# Recognition of an MmcQ/YjbR family protein by a minibinder

The target is an MmcQ/YjbR family DNA-binding protein from Hyphomicrobiales.

Target sequence: MTPQDVRRIALALPEAIESQHLGRPEFRSGGKTFATLPDEQRVVLRLHHAQQERLVRIDPARFAPATGGFGQLGWTSLSLAGADEAALQEALKMAWRNVAPKSAIFRLRASV

Starting binder, 74 residues: MSKAEEIIFLLYLMLETRVDAARDNPGLAEATLRRYKRLMRDWARRNGLRVEFGKQERDEDGHIFMPRVRLVPQ

Structure prediction before any mutation:
Amino acid sequence: MTPQDVRRIALALPEAIESQHLGRPEFRSGGKTFATLPDEQRVVLRLHHAQQERLVRIDPARFAPATGGFGQLGWTSLSLAGADEAALQEALKMAWRNVAPKSAIFRLRASV
Amino acid sequence: MSKAEEIIFLLYLMLETRVDAARDNPGLAEATLRRYKRLMRDWARRNGLRVEFGKQERDEDGHIFMPRVRLVPQ
Repeated sequence: MTPQDVRRIALALPEAIESQHLGRPEFRSGGKTFATLPDEQRVVLRLHHAQQERLVRIDPARFAPATGGFGQLGWTSLSLAGADEAALQEALKMAWRNVAPKSAIFRLRASV
Repeated sequence: MSKAEEIIFLLYLMLETRVDAARDNPGLAEATLRRYKRLMRDWARRNGLRVEFGKQERDEDGHIFMPRVRLVPQ
């Protein structure tokens, strides 16, 4: 997968927008950031601790905590080289649900 | 990305996450926001930069957003 694949999948989520912030693409919903693209090799996802712990445990080849205090808050790196479409879709949707307003979540359920 | 932009970006995401985690305690959320704004300003000044904060807004539940930031020459 590539950053362009991340962009395509993230922007298909209800009320998700892309912006540039401090030289880095970010994806936001409900005024909050759920994913960032630090480089060509990974996407960094806003996950809860339990979500991060599970993904890192079952799939340590693709998922790792983000560094330092950032990772301790649940932010999680996903390798784009190791990811397939389904893994990227699931991960981005999980992060989006953590920040999206309830109305946007209901719209996603209605459209699928 | 410059080292300065990387450090401020990480501080920004940490702050956004912490402010959101404090949503049930508005006083803590506001105090957290003020503290990290001060840290960002101090760090930027030491590096010959000025940080600009965007408009502070609230979500539909009334919780404060972390304002977006820019680094500009001092």

The target's site spans strands, loops and helices. Leu22, Phe70, Leu73 and Trp75 offer nonpolar surface, while Ser19, His21 and Thr33 offer hydrogen bonds. Arg24, Arg28, Lys32 and Arg46 carry positive charge, and Glu26 negative.

All structures and binding outcomes here are computed, not measured. Each round mutates the parent, meaning the best design so far, and is compared with it.

## Round 1: Lys55Arg and Val69Ile

Together, Lys55Arg and Val69Ile are predicted to leave binding about the same. Binder loop position 55 makes no lasting target contact with either side chain. In the binder's second strand, isoleucine keeps valine's contact with target Leu22 and its backbone hydrogen bond to target His21. Neither mutation is kept.

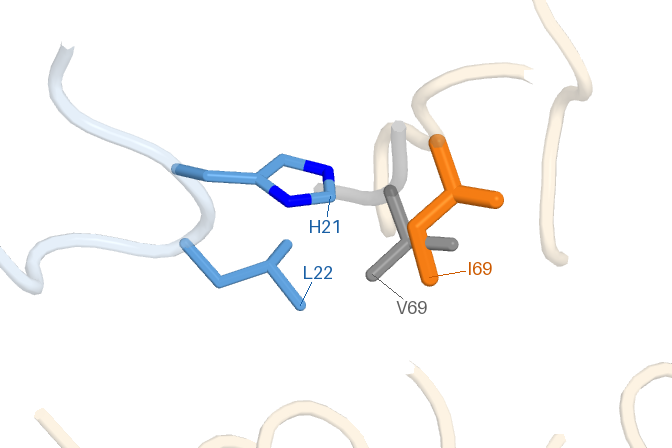
Val69Ile beside target His21 and Leu22, with the old side chain gray, the new one orange and target residues blue. Each close-up shows one of several predicted models, with close polar atoms joined by dashes; a bond that most other predictions lack is treated as absent in the text.

## Round 2: Glu60Lys

The charge reversal Glu60Lys makes little difference to predicted binding. This binder loop residue trades a contact with target Pro101 for a hydrogen bond to target Ser103, and binder Tyr12 gains one to target Arg28. The new bonds bring no evident net benefit, so the parent stands.

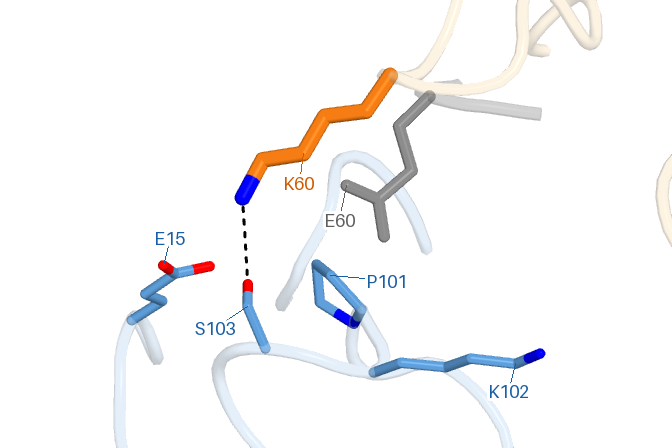
Glu60Lys near target Pro101, Lys102 and Ser103.

## Round 3: Gln56Met

With Gln56Met, modelled binding is essentially unchanged. Neither the amide nor the thioether at this loop position engages the target consistently. Binder Phe65 loses contact with target Lys32 at no apparent cost, and the mutation is set aside.

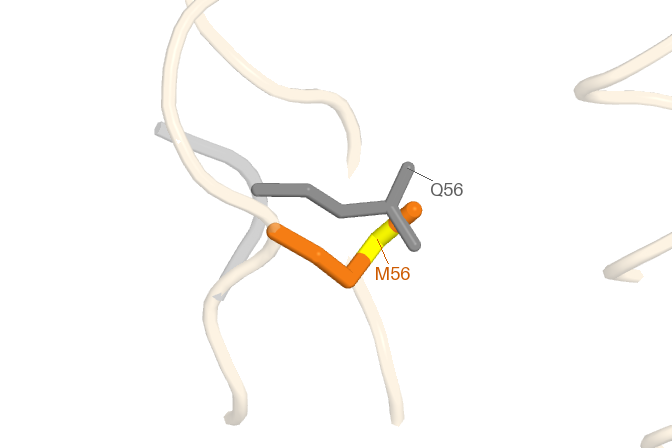
Gln56Met, with no target residue near enough to draw.

## Round 4: Tyr12Phe

Tyr12Phe is predicted neither to boost nor to diminish binding. Both rings lie against target His21 from the binder's first helix, suggesting that this contact does not need the hydroxyl. The parent retains tyrosine.

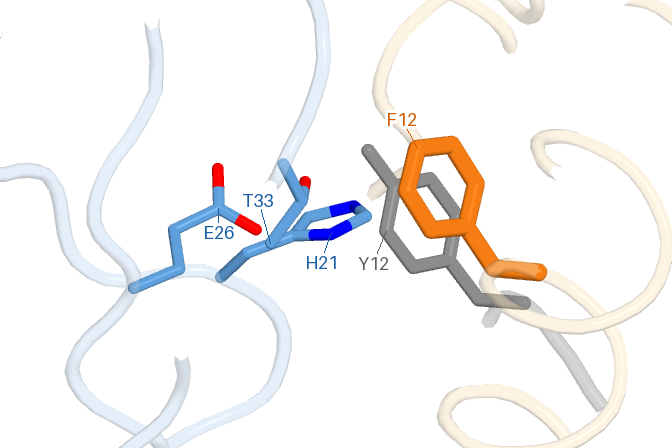
Tyr12Phe with target His21, Glu26 and Thr33.

## Round 5: Leu10Gln

Leu10Gln is predicted to boost binding, and the variant becomes the parent. Glutamine, in the first helix, touches target Phe70 as leucine does. Elsewhere, target Lys32 loses its salt bridge with binder Asp59 and its contact with binder Phe65. A polar side chain may suit position 10 better, but the contacts do not explain the gain.

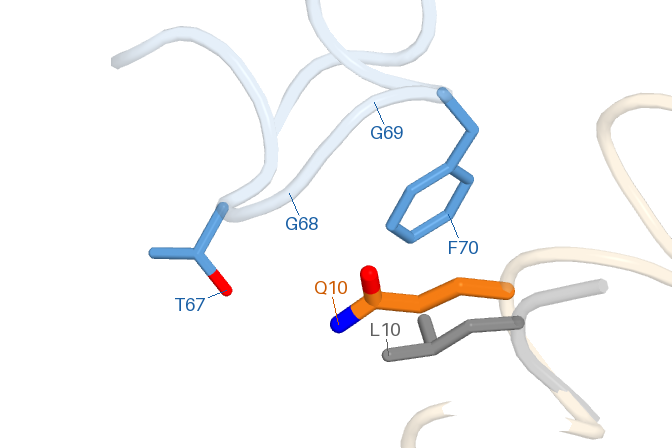
Leu10Gln beside target Thr67, Gly68, Gly69 and Phe70.

## Round 6: Leu71Val

Predicted binding holds level after Leu71Val. The shorter side chain still reaches target Leu22 from the second strand, which may be why it is tolerated. Binder Asp59 regains its salt bridge to target Lys32 amid other small shifts, but the parent stays.

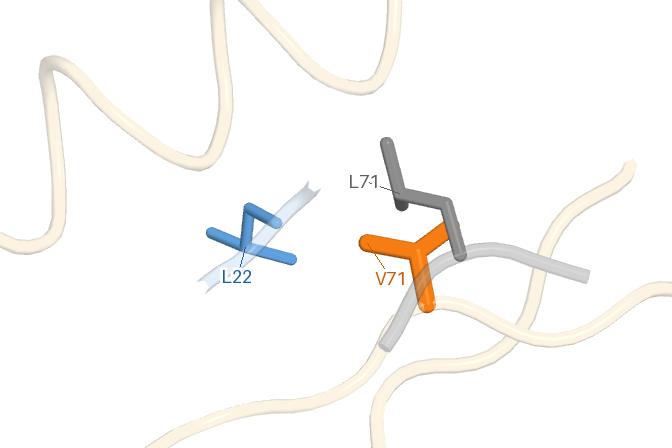
Leu71Val next to target Leu22.

## Round 7: Ile8Leu and Arg23Lys

The pair Ile8Leu and Arg23Lys has no appreciable effect on computed binding. Both preserve the local chemistry: binder helix position 8 still meets target Leu22, and binder loop position 23 still holds a positive charge near that of target Lys32. Neither is carried forward.

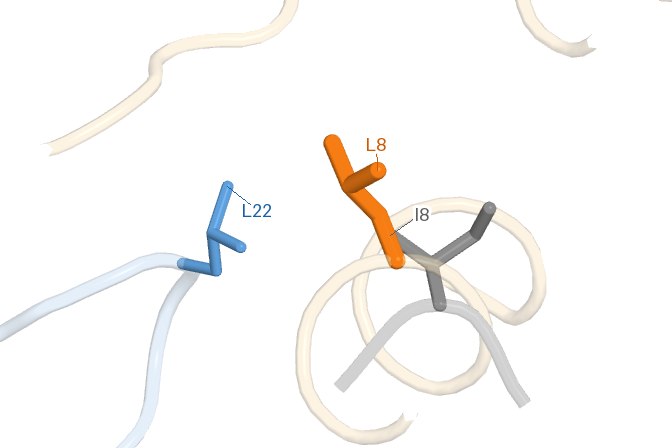
Ile8Leu next to target Leu22.

## Round 8: Phe9Lys

Phe9Lys leaves predicted binding roughly where it is. In the first helix, phenylalanine rests against target Leu22, Arg24 and Thr36. Lysine keeps only Leu22 among these, but adds a hydrogen bond to the backbone of target His21 and a salt bridge with target Glu26. Polar gains plausibly offset the lost packing, and the parent remains.

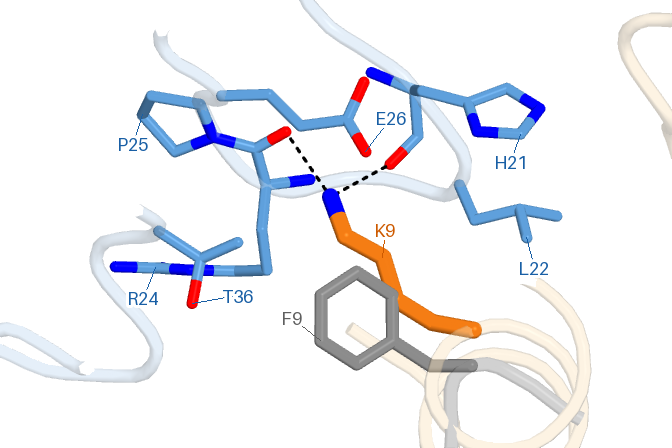
Phe9Lys among target His21, Leu22, Arg24, Glu26 and Thr36.

## Round 9: Gln10Glu

Gln10Glu is predicted to be neutral for binding, so glutamine stays. Glutamate maintains the contact with target Phe70. The two side chains are similar in shape, and their parity fits the idea that this position prefers a polar tip to leucine's, whether amide or carboxylate.

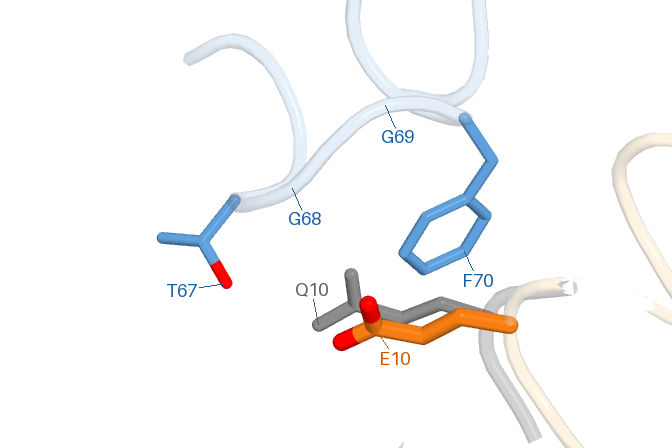
Gln10Glu beside target Thr67, Gly68, Gly69 and Phe70.

## Round 10: Phe9Trp

A boost in predicted binding follows Phe9Trp, which joins Gln10 in the parent. Tryptophan preserves the contacts with target Leu22, Arg24 and Thr36 and extends to target Pro38 and Phe70. The larger indole probably buries more surface, adding to phenylalanine's interactions where lysine only exchanges them.

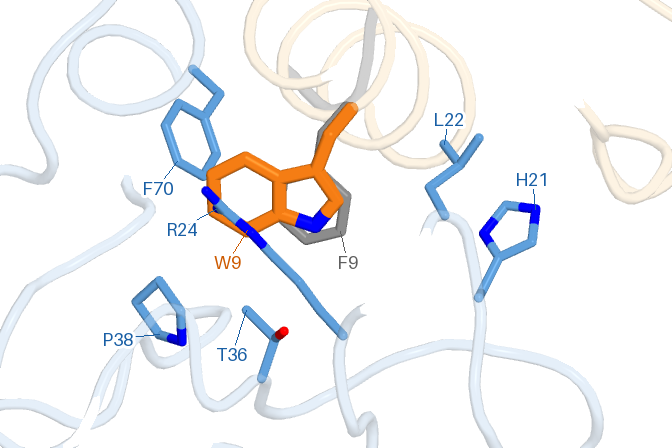
Phe9Trp among target Leu22, Arg24, Thr36, Pro38 and Phe70.

## Round 11: Glu60Leu

Modelled binding hardly moves with Glu60Leu, and it is not adopted. Glutamate only grazes target Pro101 in this parent, and leucine finds no stable partner on the target. Since acidic, basic and nonpolar residues fare alike, this loop position appears peripheral.

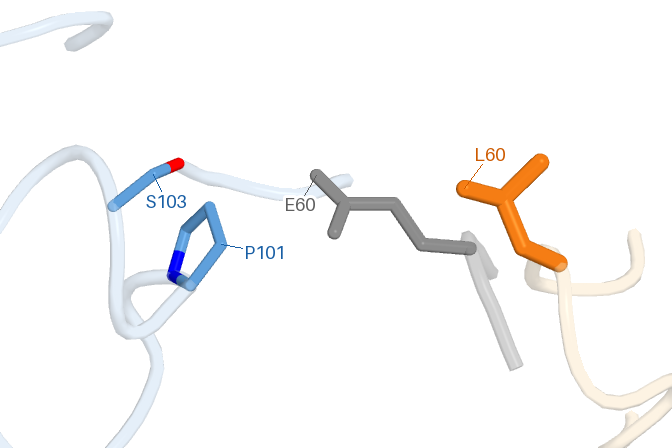
Glu60Leu near target Pro101 and Ser103.

## Round 12: Arg18Phe

Arg18Phe is predicted to diminish binding and is dropped. Both side chains lean on target Leu73 from the first helix, so the contacts leave the loss unexplained. Arginine may fit because its aliphatic stem can meet the leucine while its charged end stays in water, an arrangement unavailable to phenylalanine.

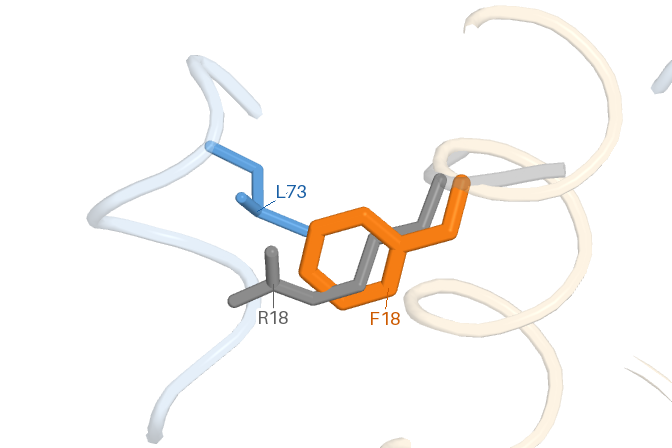
Arg18Phe beside target Leu73.

## Round 13: Leu33Ile and Phe65Leu

In combination, Leu33Ile and Phe65Leu are predicted to boost binding, and both enter the parent. Position 33, in the binder's second helix, has no persistent target contact before or after. Binder loop residue Leu65 meets target Gly31 and Lys32 just as phenylalanine does.

Hydrogen bonds appear from binder Glu60 to target Ser103 and from binder Arg68 to the backbone of target Gln20, but each also occurs in variants that gain nothing. The binder may settle differently against the site, although neither mutation can be credited alone.

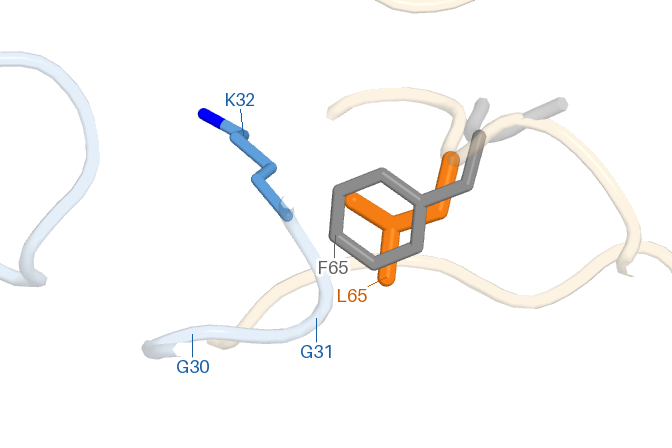
Phe65Leu with target Gly30, Gly31 and Lys32.

## Round 14: Met14Ile and Arg68Asn

Predicted binding diminishes when Met14Ile accompanies Arg68Asn, and the pair is discarded. In the first helix, isoleucine retains methionine's contacts with target Gly69, Phe70 and Leu73.

The binder loop changes more. Arg68 hydrogen-bonds to target Ser19 and the Gln20 backbone, pairs with target Glu26, and lies along target His21 and Arg28. The shorter asparagine reaches only His21, to which it hydrogen-bonds. Lost reach is a plausible cause, but the beta-branched isoleucine could also fit the helix poorly.

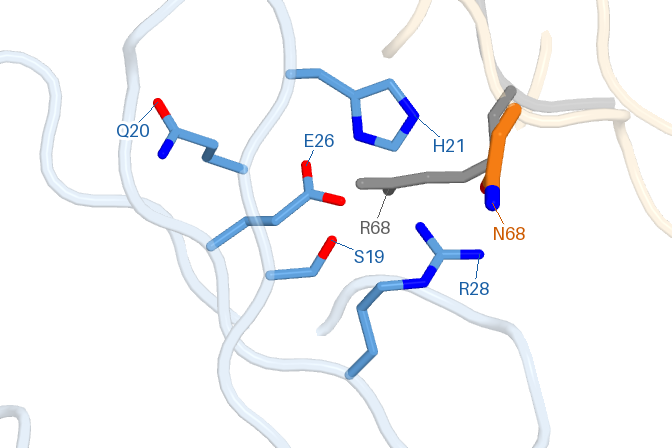
Arg68Asn with target Ser19, Gln20, His21, Glu26 and Arg28.

## Round 15: Arg68Lys

Arg68Lys is expected to bind about as well as the parent, which keeps arginine. Lysine preserves the hydrogen bond to target Ser19 and the contacts with target His21 and Arg28. It gives up the links to target Gln20 and Glu26, which therefore seem dispensable when a long, basic side chain remains.

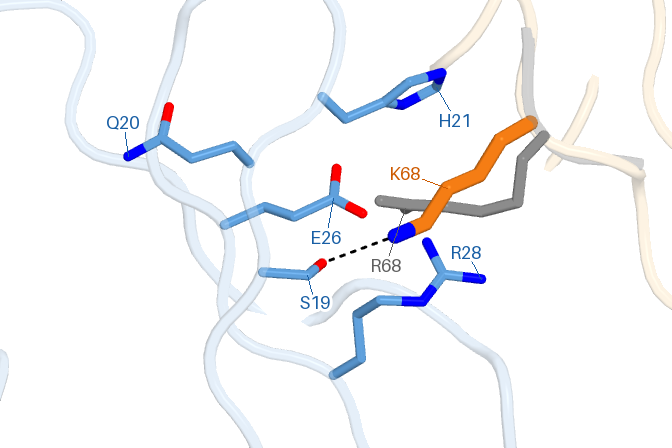
Arg68Lys with target Ser19, Gln20, His21, Glu26 and Arg28.

## Round 16: Glu16His

Glu16His diminishes computed binding and is not kept. From the first helix, glutamate forms salt bridges with target Arg28 and Arg46 and hydrogen-bonds to the side chain and backbone of target Thr33. Histidine retains only the backbone bond and a contact with target Lys32. A mostly neutral imidazole is probably a poor substitute for a carboxylate in this basic patch.

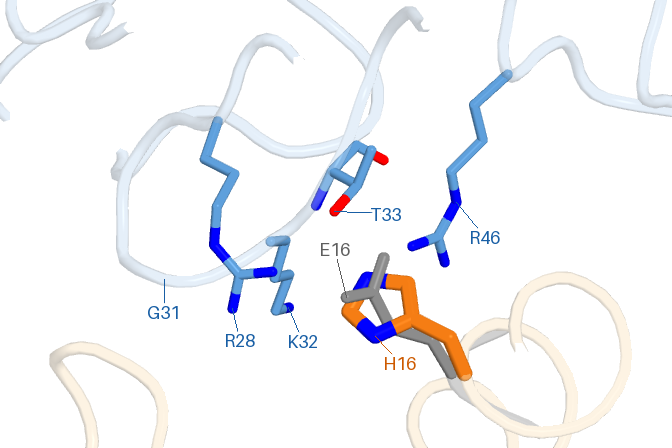
Glu16His among target Arg28, Lys32, Thr33 and Arg46.

## Round 17: Leu15Ala

Leu15Ala is predicted to boost binding and is carried forward. Neither residue at this first-helix position holds a contact with the target. The only gain is renewed contact between binder Trp9 and target Pro38. Alanine is small and favors helices, so it may help the helix seat itself, but the contacts do not establish a cause.

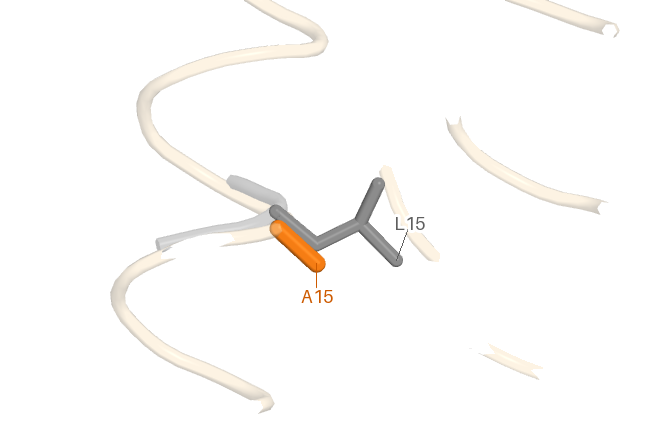
Leu15Ala, with no target residue near enough to draw.

## The final design

The best design carries Phe9Trp, Leu10Gln, Leu15Ala, Leu33Ile and Phe65Leu. It is predicted to bind far better than the start, and its interface is modelled with confidence.

Final sequence: MSKAEEIIWQLYLMAETRVDAARDNPGLAEATIRRYKRLMRDWARRNGLRVEFGKQERDEDGHILMPRVRLVPQ

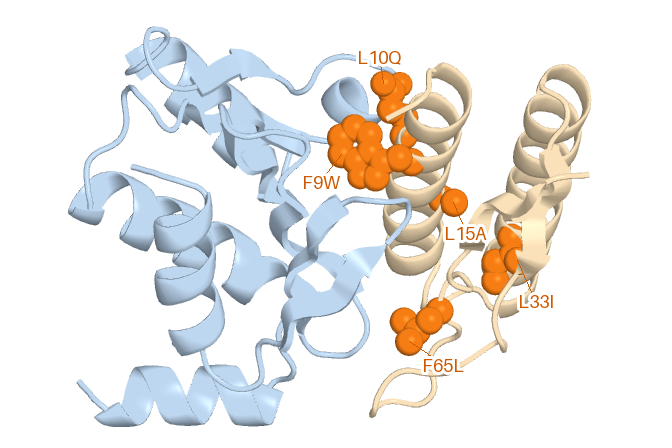
The final complex, with the target pale blue, the binder pale orange and side chains that differ from the start as orange spheres.

## What this target wants from a binder

The predictions favor an interface carried by the binder's first helix. Tryptophan at position 9 spans target Leu22, Arg24, Pro38 and Phe70, while glutamate at 16 pairs with target Arg28 and Arg46. Binder Leu13, Met14 and Thr17 cover the target surface around Phe70, Leu73 and Trp75, and binder Asp20 bridges to target Lys32 and Arg46, although none of these is mutated alone.

Elsewhere on the binder, they favor glutamine or glutamate at 10, alanine at 15, Ile33 together with Leu65, and probably a long, basic residue at 68. Positions 56 and 60 tolerate the changes tried. The mutations predicted to diminish binding mark what to avoid: replacing the carboxylate at 16 with histidine, placing phenylalanine at 18, and combining isoleucine at 14 with asparagine at 68.